The target is a putative tellurium resistance protein from Gordonia.

Target sequence: MAARTGLQRVSIGVGWDITPSVANLDLDLAAFALPSTGVVRSDKDFVFFNNLSACDGAIKLTSDAAVFRGWREEMTVDTGALPPDIERVRIAVSSYGGEGPFRQFPAGFVELWDSGAGQLARCDLGIFAEERALVYADLRRDRDRWVIDARGEPHDDLASVARSMGVKV

Starting nanobody (VHH), numbered sequentially along the chain: EVQLQASGGGLVQAGGSLRLSCAASRSDFSKRAVGWYRQAPGKQRELVASISSAGSALYPDSVKGRFAISRDNAENTVYLQMNSLKPEDTAVYYCNTRSLDTDGFWGQGTQVTVSS

Every structure and binding outcome described here is a computed prediction, and nothing has been measured.

## Candidate 1: positions 52 and 104

The swaps S52->T/G104->L, in CDR2 and CDR3 of the binder, give a predicted gain over the starting design. S52 lies against target N50, and threonine, with its extra methyl group, also reaches target L52. G104 has no lasting contact, whereas leucine rests on target Y96 and G97. Binder framework residue R45 also picks up target N24. Added nonpolar contact probably helps, although neither swap can be credited alone. This candidate becomes the baseline.

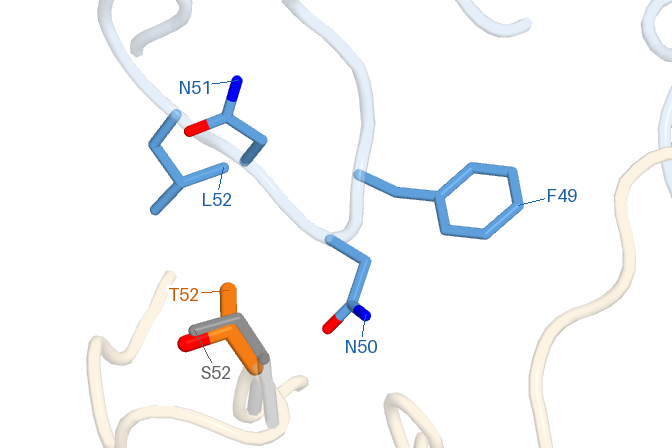
S52->T beside target F49, N50, N51 and L52, with the old side chain gray, the new one orange and target residues blue. Only one of the repeated predictions is pictured each time, with dashes for its possible hydrogen bonds; the text follows the consensus of the predictions, so the two can differ.

## Candidate 2: positions 57 and 58

With A57->K/L58->N in CDR2, predicted binding is sharply reduced. In the baseline, A57 makes no consistent contact, while L58 leans on target T62. The candidate cannot be placed reliably on the target, so its new contacts are unknown. Either the added charge or the loss of a hydrophobic side chain could be responsible, and neither swap is kept.

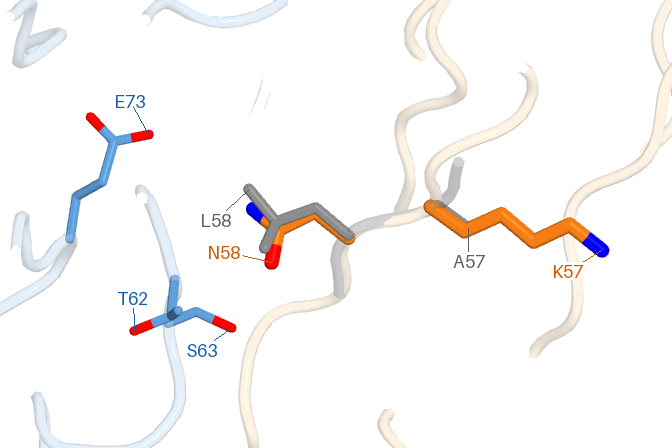
A57->K/L58->N overlaid on the baseline pose, near target T62, S63 and E73.

## Candidate 3: position 58

On its own, L58->N also produces a large predicted loss. No dependable binding mode emerges, so this swap is damaging even without lysine at 57. Asparagine is close to leucine in size but ends in a polar amide, which suggests that the surface around target T62 prefers a nonpolar partner. The baseline retains L58.

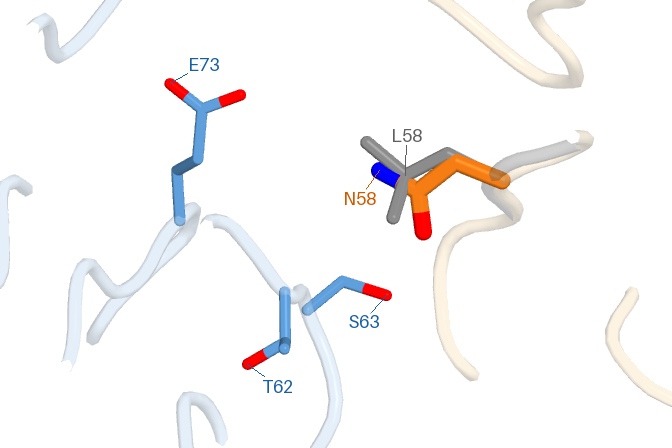
L58->N overlaid on the baseline pose, with target T62, S63 and E73.

## Candidate 4: positions 58 and 98

Predicted binding is greatly reduced by L58->V/R98->D, and the pair is discarded. R98, in CDR3, forms a salt bridge with target D28 and lies against target F49 and Y96. Aspartate would bring a negative charge to this acidic site, while valine would shorten the reach of position 58 toward target T62. Both explanations are plausible, but the modelled complex is too uncertain to confirm either.

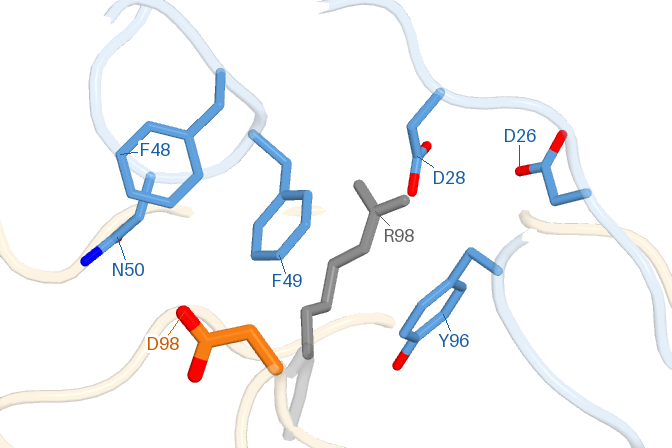
R98->D overlaid on the baseline pose, among target D26, D28, F49 and Y96.

## Candidate 5: position 33

A large predicted loss follows A33->P in CDR1. The baseline alanine sits against target N50, and in the starting design it also makes a backbone hydrogen bond to that residue. Proline lacks an amide hydrogen and restricts the backbone, either of which could spoil this close approach. The candidate has no well-defined placement, and A33 stays.

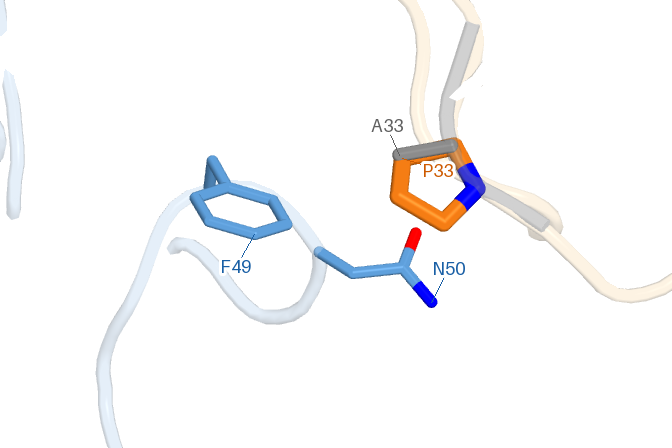
A33->P overlaid on the baseline pose, next to target F49 and N50.

## Candidate 6: positions 98 and 99

The CDR3 pair R98->K/S99->F improves predicted binding. Where the baseline arginine pairs only with target D28, lysine forms salt bridges with both D26 and D28 and still lies against target F49 and Y96. Its compact charged tip may suit the two carboxylates well. S99 only grazes the two aromatic residues, while F99 makes a backbone hydrogen bond to target Y96. Binder L100 loses its contact with target F49. The contributions of the two swaps cannot be separated, and both enter the baseline.

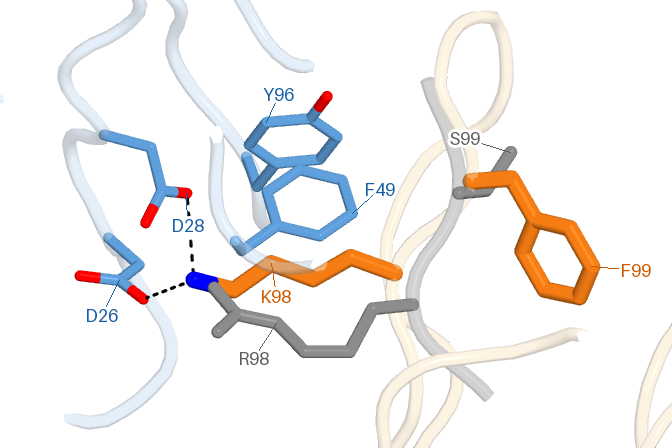
R98->K/S99->F with target D26, D28, F49 and Y96.

## Candidate 7: positions 98 and 103

Combining K98->R/D103->G in CDR3 leads to a steep predicted loss, with no trustworthy model of the complex. The lysine that bridges target D26 and D28 is gone, yet arginine was compatible with the interface in earlier designs, and D103 has no stable contact. The contacts therefore explain little. Glycine may loosen the loop, or arginine may fit poorly beside binder F99. The baseline stands.

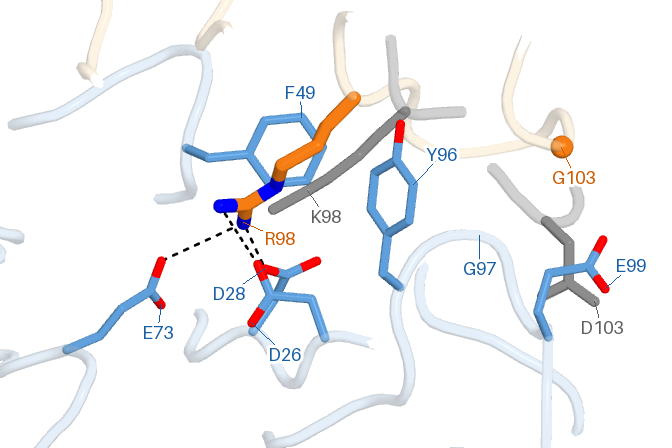
K98->R/D103->G near target D26, D28, F49, Y96 and E99.

## Candidate 8: position 99

The swap F99->Y strongly reduces predicted binding. In the baseline, F99 makes a backbone hydrogen bond to target Y96, which tyrosine could in principle preserve. The added hydroxyl nevertheless leaves the binder without a reliable position on the target, a result the contacts do not explain. F99 is retained.

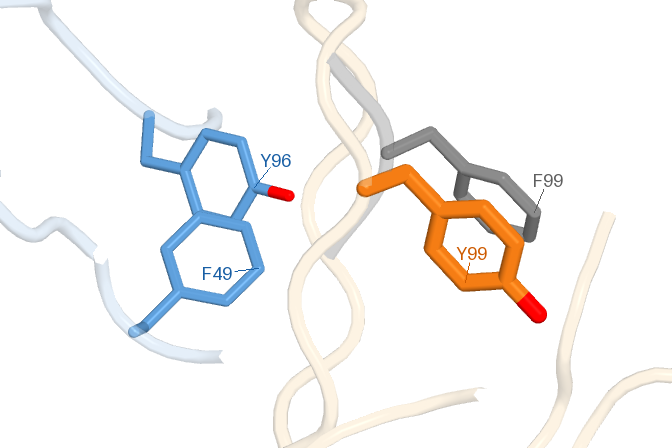
F99->Y beside target F49 and Y96.

## Candidate 9: positions 100 and 104

The result of L100->D/L104->N, both in CDR3, is a large predicted loss. L100 nestles among target F46, F48, L158, A159 and V169, and its main chain hydrogen-bonds to those of L158 and A159. L104 covers target Y96. Burying a carboxylate in the hydrophobic site of L100 should be costly, and asparagine would offer Y96 less nonpolar surface. No convincing complex is obtained, the blame cannot be apportioned, and both leucines stay.

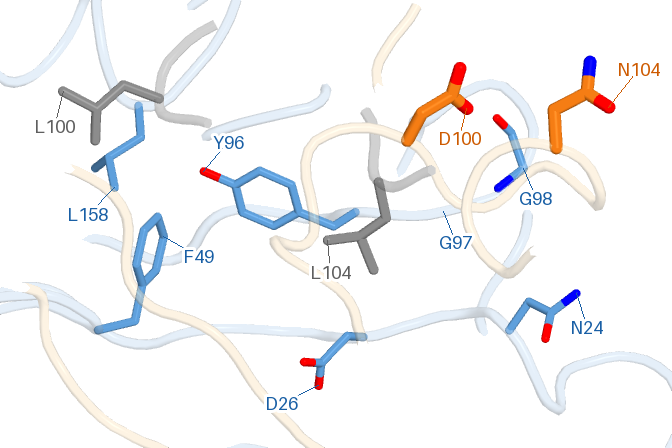
L100->D/L104->N overlaid on the baseline pose, near target F49, Y96, G97 and L158.

## Candidate 10: positions 31 and 58

Predicted binding is reduced with K31->R/L58->I, though less severely than in the earlier losses. In CDR1, arginine preserves the backbone hydrogen bond that K31 makes to target N50. In CDR2, L58 touches target L52 and S63 in the current baseline, but isoleucine keeps only L52. Branching nearer the backbone may fit this surface less well, although an effect of R31 cannot be excluded. Neither swap is adopted.

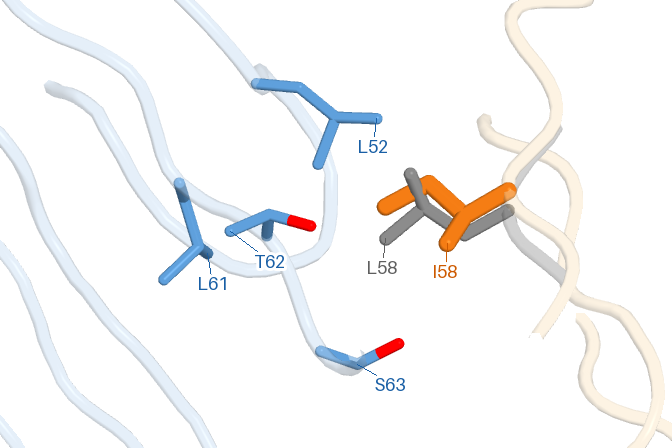
L58->I with target L52, L61, T62 and S63.

## Candidate 11: positions 53 and 101

Introducing S53->I/D101->I brings a heavy predicted loss. S53, in CDR2, hydrogen-bonds to target N50 through both backbone and side chain, and isoleucine replaces its hydroxyl with nonpolar bulk. D101, in CDR3, only brushes target D157 and A159. Disruption at N50 is a reasonable guess, but the candidate's placement is unresolved and either swap could matter. The baseline is kept.

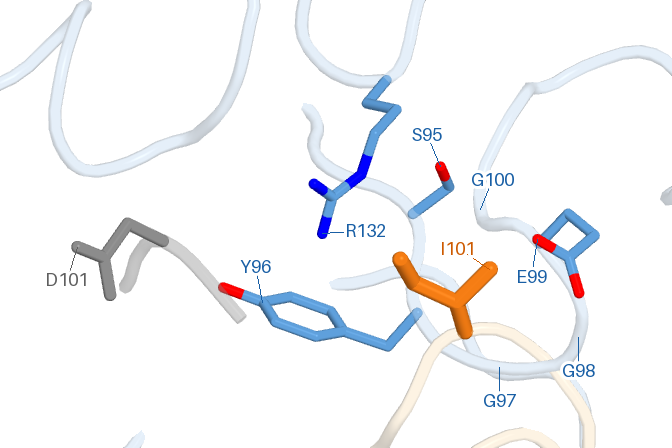
D101->I overlaid on the baseline pose, with target S95, Y96, G97, E99 and R132.

## Candidate 12: positions 53 and 98

For S53->R/K98->L, predicted binding falls far below the baseline, and both swaps are dropped. Leucine cannot form the salt bridges that K98 makes with target D26 and D28, and arginine is probably too large to reproduce the close hydrogen bonding of S53 to target N50. Two polar contact sites are thus altered at once, and no credible complex shows which matters more.

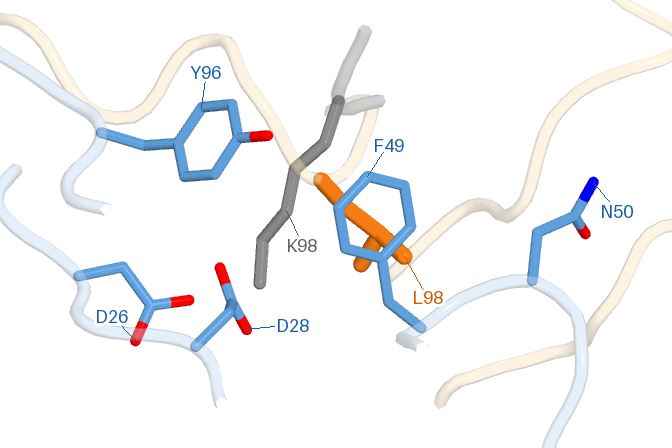
K98->L overlaid on the baseline pose, among target D26, D28, F49, N50 and Y96.

## Candidate 13: positions 33 and 103

The pair A33->E/D103->S causes a large predicted loss and is set aside. A33 fits against target F49 and N50, with a backbone hydrogen bond to the latter, while D103 has no regular partner. The candidate's own contacts cannot be assigned. A snug site at 33 would account for the results with both glutamate and proline. However, both candidates that replace D103 fare badly, so an indirect role for that aspartate remains possible.

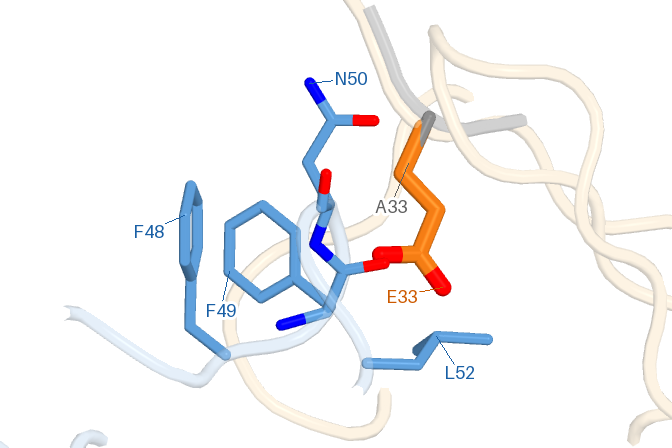
A33->E overlaid on the baseline pose, beside target F48, F49, N50 and L52.

## Candidate 14: positions 57 and 102

The pair A57->T/T102->G yields a large predicted gain. In CDR2, position 57 goes from no persistent contact to a light touch on target L52. In CDR3, T102 only skims target Y96 and R132, whereas glycine forms a main-chain hydrogen bond with the backbone of target G97. Elsewhere, binder R45 gains a backbone hydrogen bond to target R72 and binder L104 reaches target L25, while binder F99 loses its bond to target Y96. Glycine plausibly lets the loop settle closer, although its effect is not isolated from that of T57. Both swaps join the baseline.

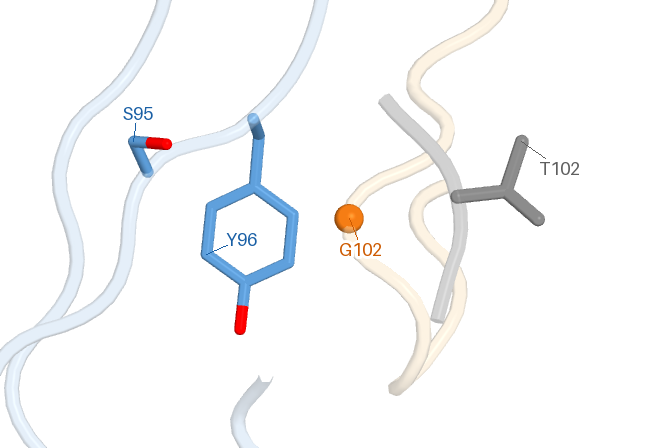
T102->G near target S95 and Y96, with the earlier binder overlaid on the candidate's pose.

## Candidate 15: positions 53 and 102

Predicted binding is much reduced after S53->Q/G102->L, and the binder finds no settled orientation. Glutamine is polar but may be too long to copy the hydrogen bonding of S53 to target N50. Leucine at 102 could obstruct the backbone approach to target G97, a bond that threonine also lacked. These effects cannot be told apart, and the baseline keeps S53 and G102.

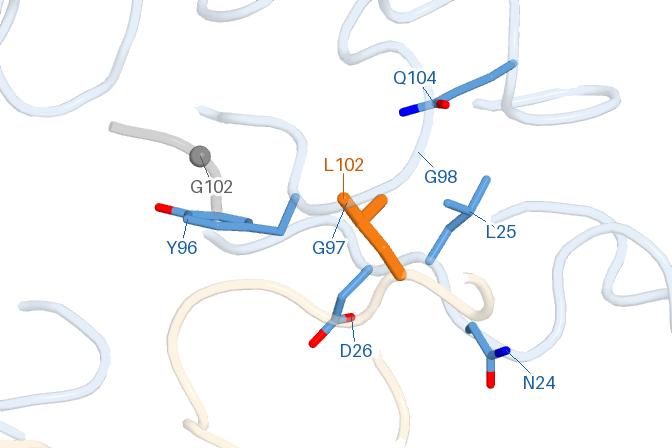
G102->L overlaid on the baseline pose, near target N24, L25, D26, Y96 and G97.

## Candidate 16: position 101

The single swap D101->G in CDR3 gives a large predicted loss. Aspartate has only a marginal contact with target D157, so the contacts do not explain why the modelled complex becomes unreliable. One possibility is that consecutive glycines at 101 and 102 make the loop too flexible to hold binder L100 in place. D101 is retained.

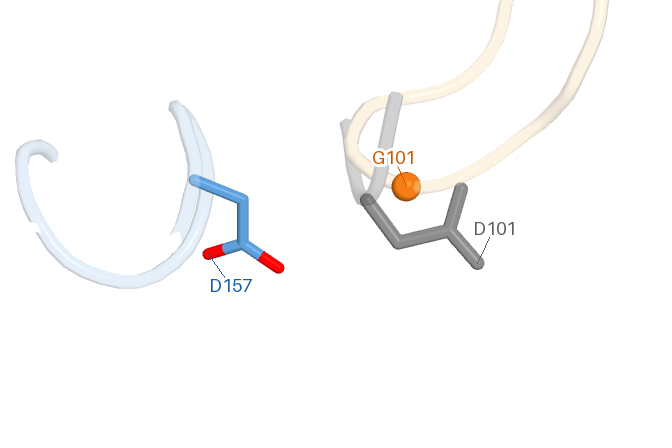
D101->G beside target D157.

## Candidate 17: positions 52 and 104

Together, T52->A/L104->K reduce predicted binding substantially. T52 rests against target N50 and L52, and L104 against target L25, Y96 and G97. Alanine would shrink the first contact, while lysine would put a charge on a largely nonpolar patch. With no dependable structure for the candidate, either remains a possible cause, and the baseline does not change.

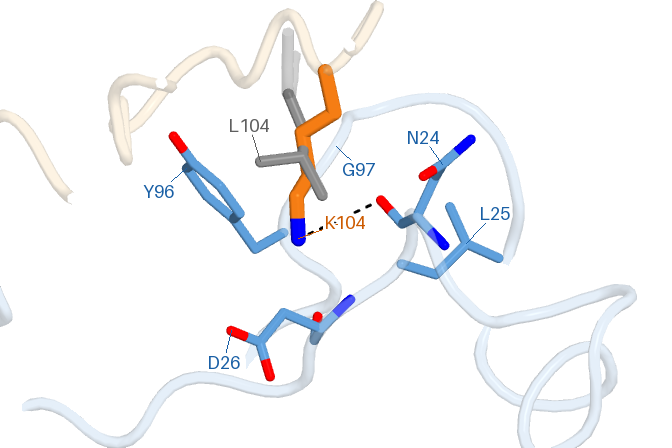
L104->K with target N24, L25, D26, Y96 and G97.

## Candidate 18: position 99

A predicted gain follows F99->M in CDR3. Like phenylalanine, methionine makes only glancing contact with target F49 and Y96. The differences lie elsewhere: binder L100 recovers its contact with target F49, and binder R45 now meets target A23. The benefit may therefore be indirect, with a slimmer, more flexible side chain allowing the neighbouring leucine to seat better. The swap is carried forward.

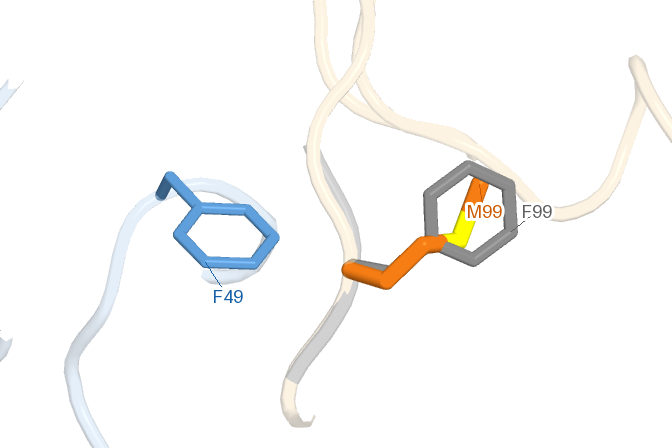
F99->M next to target F49.

## The final design and the target's preferences

Candidate 18 is the best design overall, with a confidently modelled interface and a large predicted gain over the start. It carries S52->T/A57->T/R98->K/S99->M/T102->G/G104->L.

Final sequence: EVQLQASGGGLVQAGGSLRLSCAASRSDFSKRAVGWYRQAPGKQRELVASITSAGSTLYPDSVKGRFAISRDNAENTVYLQMNSLKPEDTAVYYCNTKMLDGDLFWGQGTQVTVSS

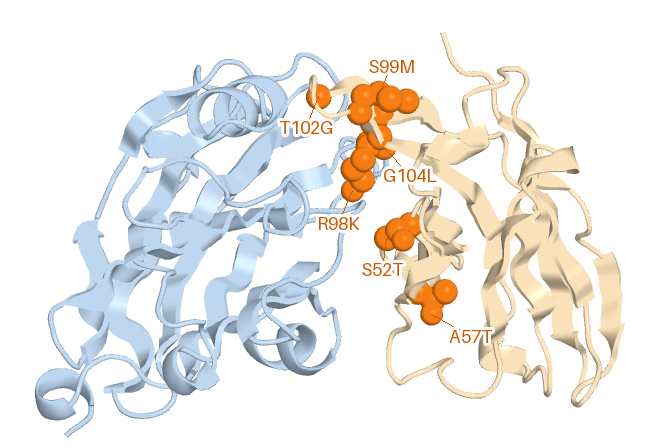
The whole final complex, with the target pale blue, the binder pale orange and the side chains that differ from the start as orange spheres.

In CDR3, the predictions favor leucine at 100, filling the hydrophobic site formed by target F46, F48, F49, L158, A159 and V169, and a positive charge at 98 facing target D26 and D28, supplied by lysine in the best designs. They also favor glycine at 102 against the backbone of target G97, and leucine at 104 over target L25 and Y96, although all of these preferences rest on paired swaps. At 99, methionine is preferred to phenylalanine, and tyrosine is strongly disfavored.

Around target N50 and L52, the predictions favor small binder residues: alanine at 33, threonine at 52 and a hydrogen-bonding serine at 53. Leucine at 58 extends this surface to target T62 and S63. The binder framework also contributes, with Q44 and R45 bonding to target R72, R45 and W106 to target N24, and K64 pairing with target D64, though none of these positions is varied.

The changes to avoid, as far as the predictions show, are polar or charged replacements for the leucines at 58, 100 and 104, removal of the positive charge at 98, proline at 33, and bulky side chains at 33, 53 or 102. The binder's D101, and less certainly D103, are also best retained despite making little direct contact with the target.